The binder covers a two-part surface on its target, a BolA/IbaG family iron-sulfur metabolism protein from a Deltaproteobacteria bacterium. One part is a helical face that mixes greasy and polar side chains. The other is a loop running into a strand, whose backbone offers hydrogen bonds.

Target sequence: MALQILNTGGPDPEVVVGQIQAAIENALPGAAVDVRCVSPGHFEIKVTSEAFADKPMLKQHQLVYGAIADLMSGDAAPVHAVDRLECSLP

Starting design, an 88-residue minibinder: SNSFSEEYDEEEAQKIAEKYLKNAKSEEDVKKAAEKVAKELGAKAKGVGVSKPPIFLVPIFKKDGKIAFFIEFDLEKKTVTLHGPGDS

The two are predicted to dock like this:
Amino acid sequence: MALQILNTGGPDPEVVVGQIQAAIENALPGAAVDVRCVSPGHFEIKVTSEAFADKPMLKQHQLVYGAIADLMSGDAAPVHAVDRLECSLP
Amino acid sequence: SNSFSEEYDEEEAQKIAEKYLKNAKSEEDVKKAAEKVAKELGAKAKGVGVSKPPIFLVPIFKKDGKIAFFIEFDLEKKTVTLHGPGDS
């Protein structure tokens, strides 16, 4: 029995969470990524990665935002806002 | 290539950011100020990175969705520093 997915005209939050996770993992191989949807189009992201070593916080944030830039681009972007971004070392 | 932003004058963006952030006392104030900075520049602000308090990093986005620059605001020292987008 196939589950019926509601067509709400916007992307499923769980799909977008997966897209964010995949984009960050592709840019930062081996990263541990925790993504939560806190409201439609709004996400909180926690990334743990060795790629952050010896980098100031600005560089760490640049890497993450660079990784998800396509998901934030355009009028129909599934990521409207990142309400919180935390970058950590393992 | 550009170290800051091809679309925005760094000195002008600095003065606009300082104008709106000088009285910020909380993360919510920083978020509101960032939206005003972006509006005045014809850009977009999308979220406030929470870093080690009292430092906030706020990305400012171009209309195409790419980062134009970051605003770094030290809530304790009341200092504003602008940073380029990093890698393009």

Every structure and every effect on binding described here is a computed prediction, not a measurement. Each variant changes the incumbent, the best binder so far, and its changes carry forward only if it takes the incumbent's place. Target residues are always identified as such, and all others belong to the binder.

## Variant 1: position 67

Problem: Ile67, in a loop, rests against the target's Tyr65. What comes of changing isoleucine 67 to phenylalanine?

Solution: The variant is predicted to bind more weakly. Phe67 keeps no steady hold on the target, perhaps because a rigid ring fits less well than a compact, branched side chain.

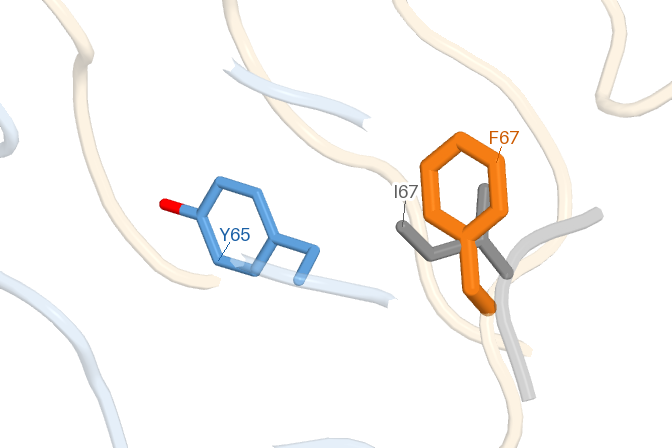
Isoleucine 67 to phenylalanine beside target Tyr65, with the old side chain gray, the new one orange and the target blue. Only one of the repeated predictions is pictured each time, with dashes for its possible hydrogen bonds; only those that persist from model to model count as bonds in the text.

## Variant 2: positions 70 and 84

Problem: Phe70, on strand 3, lies against target Leu58, Gln62 and Tyr65, while the loop backbone at Gly84 hydrogen-bonds to that glutamine. What follows from changing phenylalanine 70 to arginine and glycine 84 to valine?

Solution: Predicted binding is far weaker, and no reliable bound arrangement emerges. Putting a charge on a largely greasy patch is a plausible cause, though the changes are not separated.

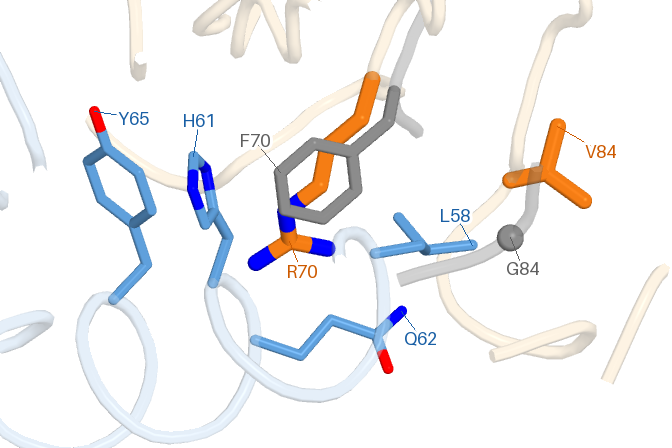
Phenylalanine 70 to arginine and glycine 84 to valine, with target Leu58, His61, Gln62 and Tyr65.

## Variant 3: position 84

Problem: Given its backbone hydrogen bond to target Gln62, what is the effect of changing glycine 84 to proline?

Solution: Predicted binding is about the same, so the incumbent stays. Pro84 only grazes the glutamine, which suggests that this hydrogen bond is dispensable.

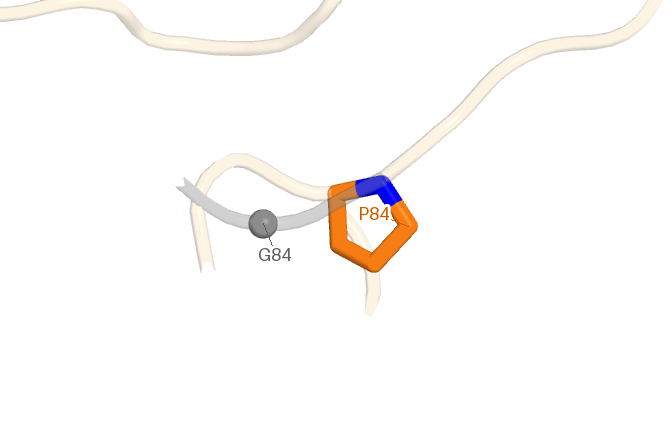
Glycine 84 to proline, with no target residue near enough to draw.

## Variant 4: position 51

Problem: Ser51, in a loop, touches target Met57. How does the design respond to changing serine 51 to asparagine?

Solution: It is predicted to bind far more tightly and becomes the incumbent. Asn51 nestles against target Met57 and Cys87, and hydrogen-bonds to target Gln60 and the cysteine's backbone. Its amide, which both donates and accepts hydrogen bonds, seems long enough to link the target's helix and strand.

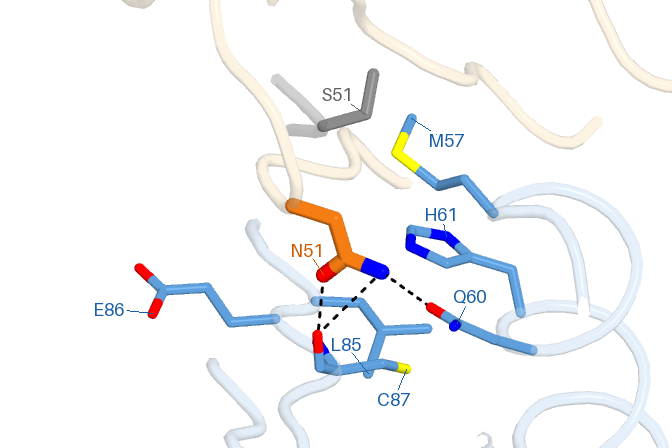
Serine 51 to asparagine among target Met57, Gln60, His61 and Cys87.

## Variant 5: position 47

Problem: The loop residue Gly47 shares a backbone hydrogen bond with target Val82. What happens on changing glycine 47 to aspartate?

Solution: The prediction is much weaker binding. Asp47 touches and hydrogen-bonds to target His42, but Val50 loses its backbone bond to target Leu85, and Asn51 its bonds to target Gln60 and Cys87. Making room for a side chain apparently pulls this whole segment out of place.

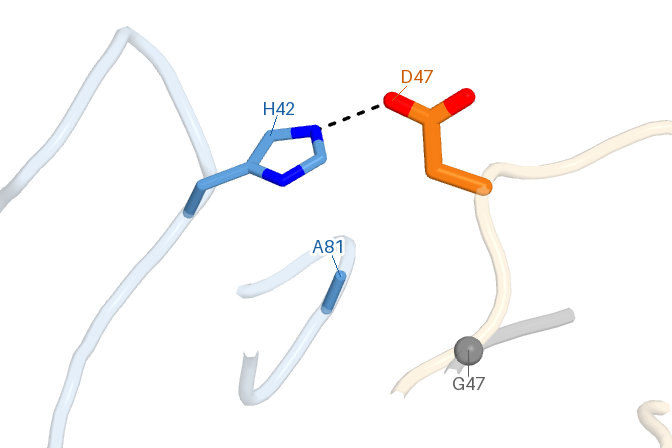
Glycine 47 to aspartate, with target His42 and Ala81.

## Variant 6: positions 51 and 55

Problem: Asn51 bonds to target Gln60 and Cys87, and Ile55, on strand 2, leans on target Met57. What results from changing asparagine 51 to aspartate and isoleucine 55 to valine?

Solution: This variant is predicted to bind far more weakly. Asp51 trades the old contacts for packing and a hydrogen bond with target His61, and Val55 scarcely reaches the methionine. Losing the amide's hydrogen-bond donor may be responsible, although the shorter valine could contribute.

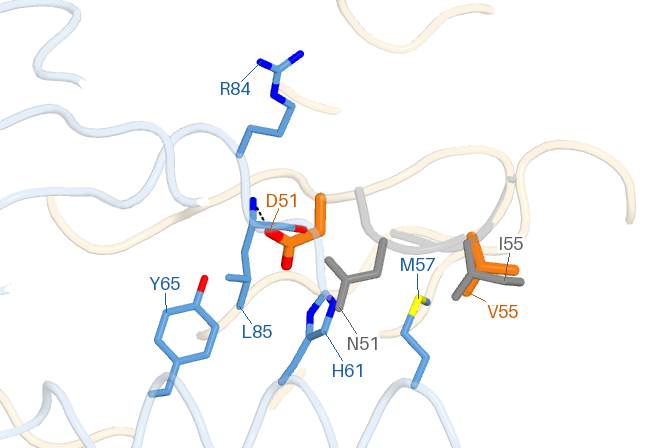
Asparagine 51 to aspartate and isoleucine 55 to valine, with target Met57, His61 and Leu85.

## Variant 7: position 49

Problem: Gly49, on strand 1, lightly brushes target Met57, His61 and Leu85. What does changing glycine 49 to aspartate do?

Solution: Modelled binding weakens sharply. Asp49 meets target Leu85 and hydrogen-bonds to target His61, yet the bonds from Val50 to target Leu85 and from Asn51 to target Gln60 disappear. A charged group in this tight space probably wedges the strands apart.

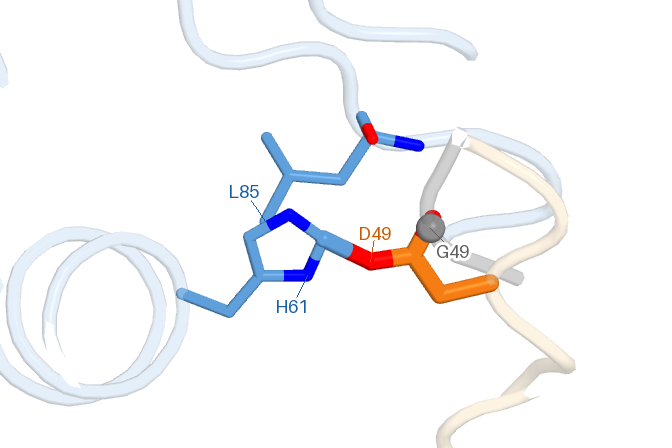
Glycine 49 to aspartate beside target His61 and Leu85.

## Variant 8: positions 27 and 70

Problem: Glu27, on helix 2, forms a salt bridge with target Arg84, and Phe70 covers target Leu58, His61, Gln62 and Tyr65. What comes of changing glutamate 27 to threonine and phenylalanine 70 to lysine?

Solution: The design is expected to bind much more weakly and cannot be placed on the target with confidence. Either the removed negative charge or the swap of a ring for a charged chain could explain it.

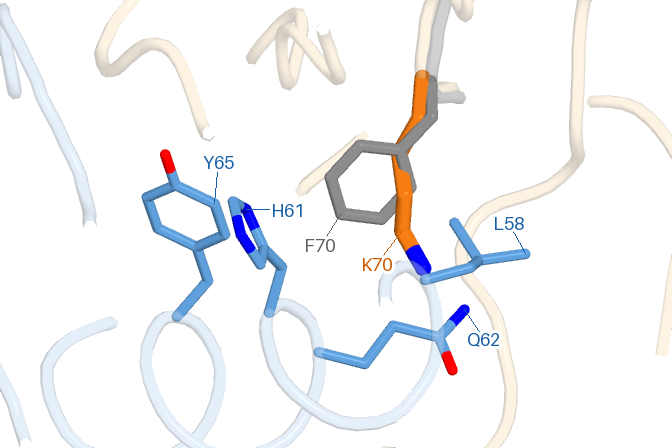
Phenylalanine 70 to lysine, with target Leu58, His61, Gln62 and Tyr65.

## Variant 9: position 57

Problem: The binder's Leu57, on strand 2, sits against target Met57, Leu58 and His61. How does changing leucine 57 to glutamine turn out?

Solution: Computed binding is far weaker. Gln57 touches the same residues, so contacts alone do not explain the loss. The likely cost is burying a polar amide against greasy side chains.

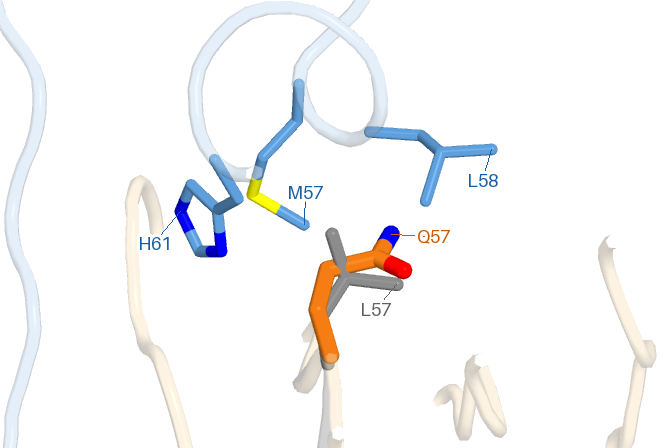
Leucine 57 to glutamine against target Met57, Leu58 and His61.

## Variant 10: positions 51 and 56

Problem: Asn51 engages target Met57, Gln60 and Cys87, whereas Phe56, on strand 2, just skims the methionine. What follows from changing asparagine 51 to tryptophan and phenylalanine 56 to leucine?

Solution: The variant is predicted to bind much more weakly. Trp51 merely brushes target His61 and Leu85, and Leu56 makes no lasting contact. Tryptophan may be too bulky for the asparagine's niche, though the second change could also matter.

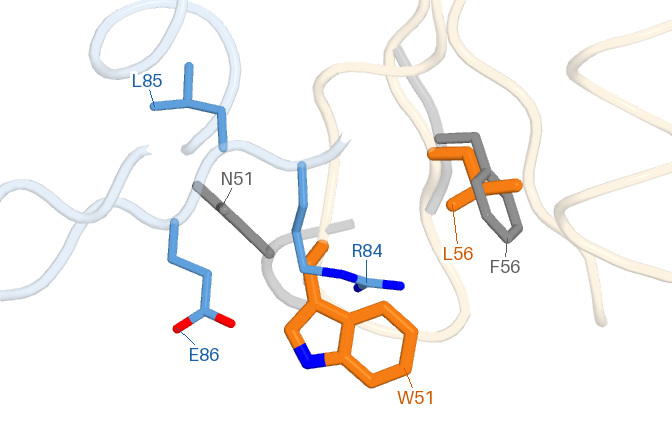
Asparagine 51 to tryptophan and phenylalanine 56 to leucine, with target Arg84, Leu85 and Glu86.

## Variant 11: position 54

Problem: Pro54 lies in a loop, without steady target contact. What is the effect of changing proline 54 to glycine?

Solution: Predicted to bind more tightly, this variant becomes the incumbent. Gly54 has no steady contact either, but Val48 gains a backbone hydrogen bond with target Asp83, while Ile55 leaves target Met57. The effect appears indirect: a more flexible loop may let strand 1 settle against the target.

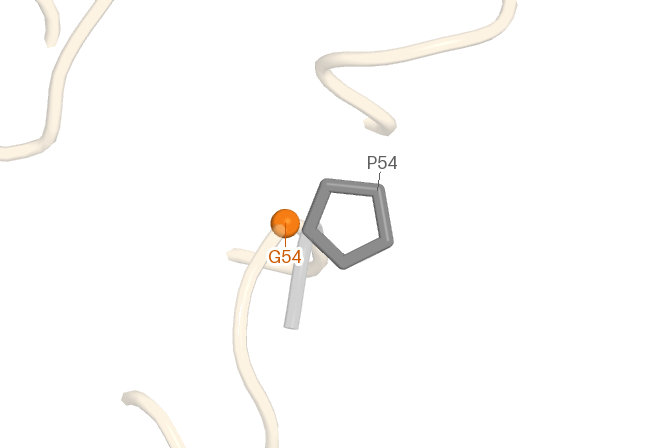
Proline 54 to glycine, with no target residue close enough to show.

## Variant 12: positions 67 and 84

Problem: Ile67 touches target Tyr65, and the Gly84 backbone bonds to target Gln62. What happens on changing isoleucine 67 to valine and glycine 84 to valine?

Solution: Much weaker binding is predicted. Val67 still reaches the tyrosine, but Val84 has no stable contact. Lys31 loses a hydrogen bond to target Asp83, and Val48 switches its backbone bond from that residue to target Val82. Since proline is tolerated at 84, the cause may be this slippage more than the lost glutamine bond, though neither change can be singled out.

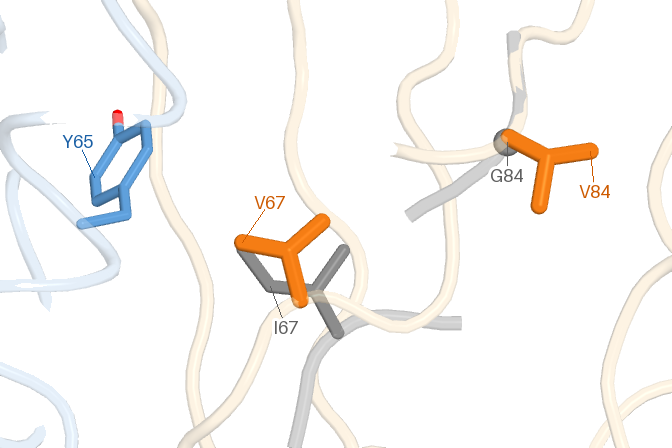
Isoleucine 67 to valine and glycine 84 to valine, with target Tyr65.

## Variant 13: position 61

Problem: Phe61, on strand 2, contacts target Tyr65 and Met72. What does changing phenylalanine 61 to tryptophan do?

Solution: Predicted binding is essentially unchanged, and the incumbent remains. Trp61 keeps the same partners, so the larger ring seems to fit without adding anything.

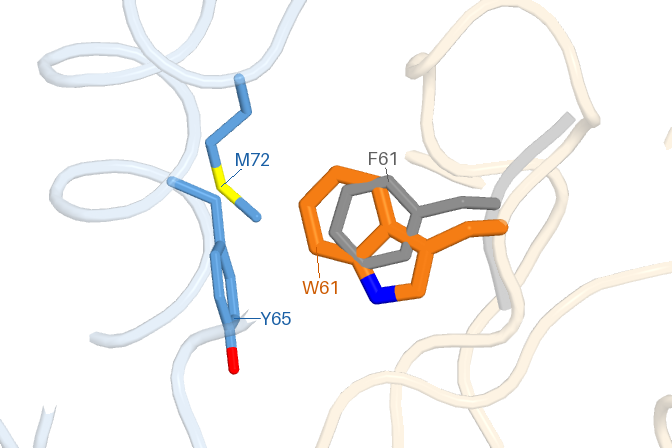
Phenylalanine 61 to tryptophan beside target Tyr65 and Met72.

## Variant 14: position 46

Problem: Lys46, in a loop, rests on target Ala81 and pairs its backbone with target Val82. What results from changing lysine 46 to histidine?

Solution: The design is predicted to bind more weakly. His46 retains the alanine contact but lacks the backbone bond, possibly because a ring adapts less readily than a flexible chain.

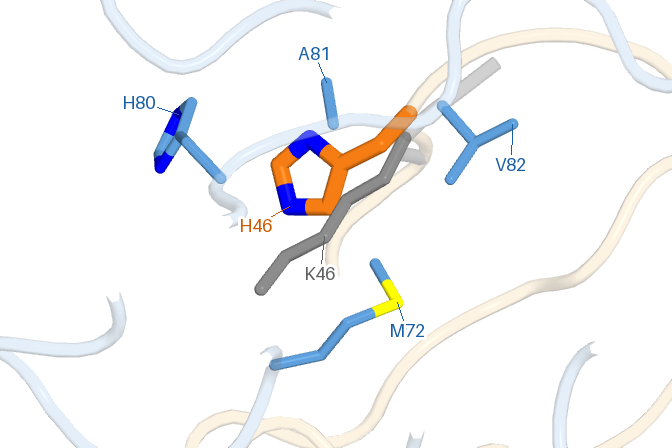
Lysine 46 to histidine among target Met72, His80, Ala81 and Val82.

## Variant 15: positions 70 and 86

Problem: Phe70 lies on target Leu58, Gln62 and Tyr65, and the loop residue Gly86 grazes that glutamine. What comes of changing phenylalanine 70 to tryptophan and glycine 86 to asparagine?

Solution: Tighter binding is predicted, and both changes pass into the incumbent. Trp70 keeps the old partners and adds target His61, while Asn86 remains a glancing contact. Asp87 replaces Gly84 in making a backbone bond to target Gln62. The broader ring plausibly covers the helix better, but its share of the gain is not isolated.

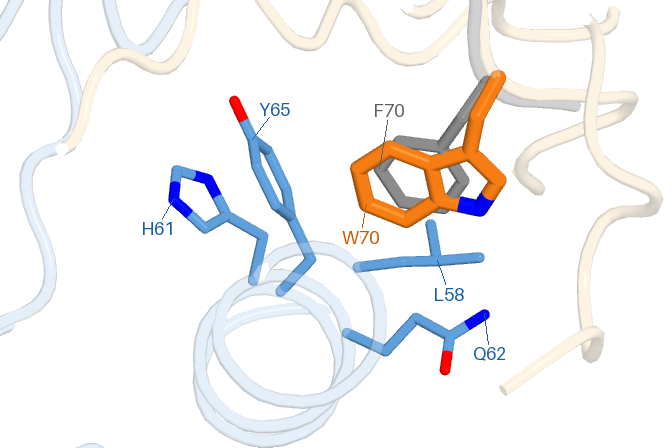
Phenylalanine 70 to tryptophan, with target Leu58, His61, Gln62 and Tyr65.

## Variant 16: position 47

Problem: Gly47 now only brushes target Val82 and Asp83. How does the design respond to changing glycine 47 to lysine?

Solution: It is predicted to bind far more weakly, with no dependable placement on the target. Both charges have now fared badly here, which points to a lack of room.

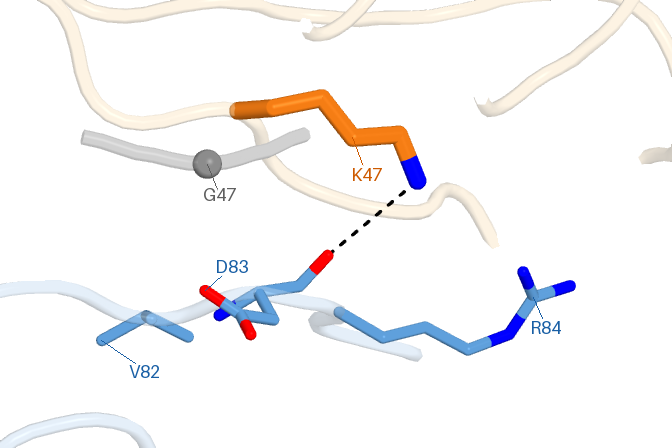
Glycine 47 to lysine near target Val82, Asp83 and Arg84.

## Variant 17: positions 50 and 51

Problem: Val50, on strand 1, touches target Arg84 and pairs with the backbone of target Leu85. Asn51 contacts target Met57 and bonds to target Gln60, His61 and Cys87. What follows from changing valine 50 to alanine and asparagine 51 to arginine?

Solution: Predicted binding falls steeply. Ala50 keeps the backbone bond but loses the packing, and Arg51 retains only the methionine contact. Both losses may contribute.

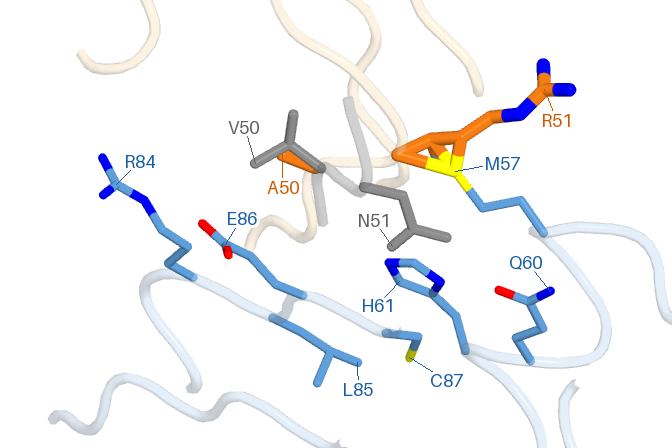
Valine 50 to alanine and asparagine 51 to arginine, with target Met57, Gln60, Arg84 and Cys87.

## Variant 18: position 47

Problem: With Gly47 lightly touching target Val82 and Asp83, what is the effect of changing glycine 47 to asparagine?

Solution: The variant is expected to bind far more weakly. Asn47 skims target Tyr65, Ala81 and Val82, while Val48 loses its backbone bonds to target Asp83 and Leu85. Even a neutral side chain seems to obstruct strand pairing, or the backbone may need a shape that glycine adopts most easily.

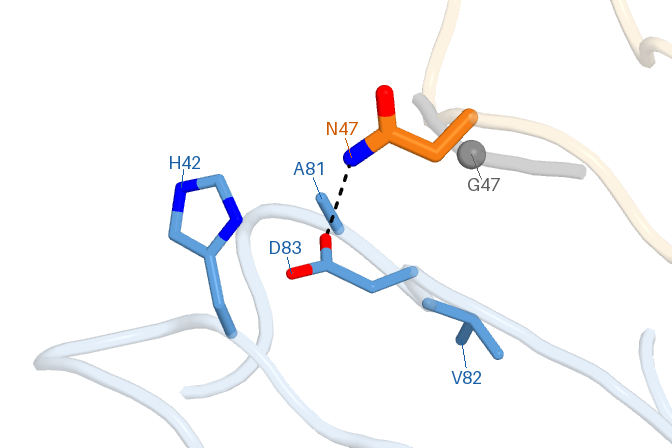
Glycine 47 to asparagine, with target His42, Ala81, Val82 and Asp83.

## Variant 19: position 59

Problem: Pro59, on strand 2, sits against target Tyr65. What happens on changing proline 59 to isoleucine?

Solution: Modelled binding is much weaker. Ile59 still meets the tyrosine, but the binder shifts. It gains contacts with target Met72, Ser73 and Asp75, while losing the Glu27 salt bridge to target Arg84 and the hold of Lys46 on target Ala81 and Val82. The bulkier residue probably pushes the binder off its seat.

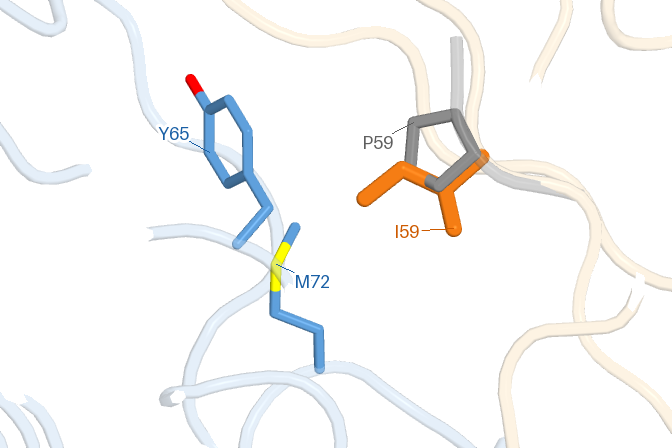
Proline 59 to isoleucine beside target Tyr65 and Met72.

## What this target wants

The best design overall is variant 15: SNSFSEEYDEEEAQKIAEKYLKNAKSEEDVKKAAEKVAKELGAKAKGVGVNKPGIFLVPIFKKDGKIAFWIEFDLEKKTVTLHGPNDS

It combines serine 51 to asparagine, proline 54 to glycine, phenylalanine 70 to tryptophan and glycine 86 to asparagine. It is predicted to bind far more tightly than the starting design, through a confidently modelled interface.

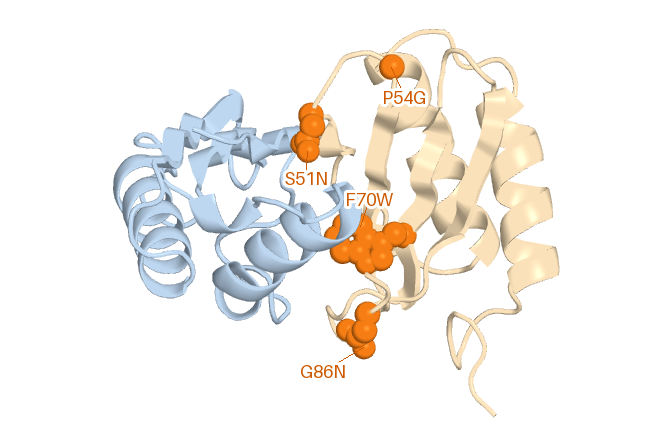
The final complex, with the target pale blue, the binder pale orange and side chains that differ from the start as orange spheres.

Along the target's loop and strand, the predictions favor close backbone pairing through binder Lys46, Val48 and Val50, with glycines at 47 and 49 apparently leaving room and Gly54 helping indirectly. Asn51 supplies a compact amide that bonds to target Gln60, His61 and Cys87. Glu27 and Lys31 add salt bridges to target Arg84 and Asp83, though neither is tested alone.

On the helical face, the predictions favor nonpolar side chains of matched size around target Met57, Leu58 and Tyr65: leucine at binder position 57, proline at 59, isoleucine at 67, phenylalanine or tryptophan at 61, and a large aromatic ring at 70.

They disfavor side chains at 47, aspartate at 49, glutamine at 57, histidine at 46 and extra bulk at 59 or 67. On the evidence of paired changes only, they also disfavor positive charge at 70, valine at 84 and replacing Asn51. Above all, they favor keeping the backbone pairing intact over gaining a side-chain contact that disturbs it.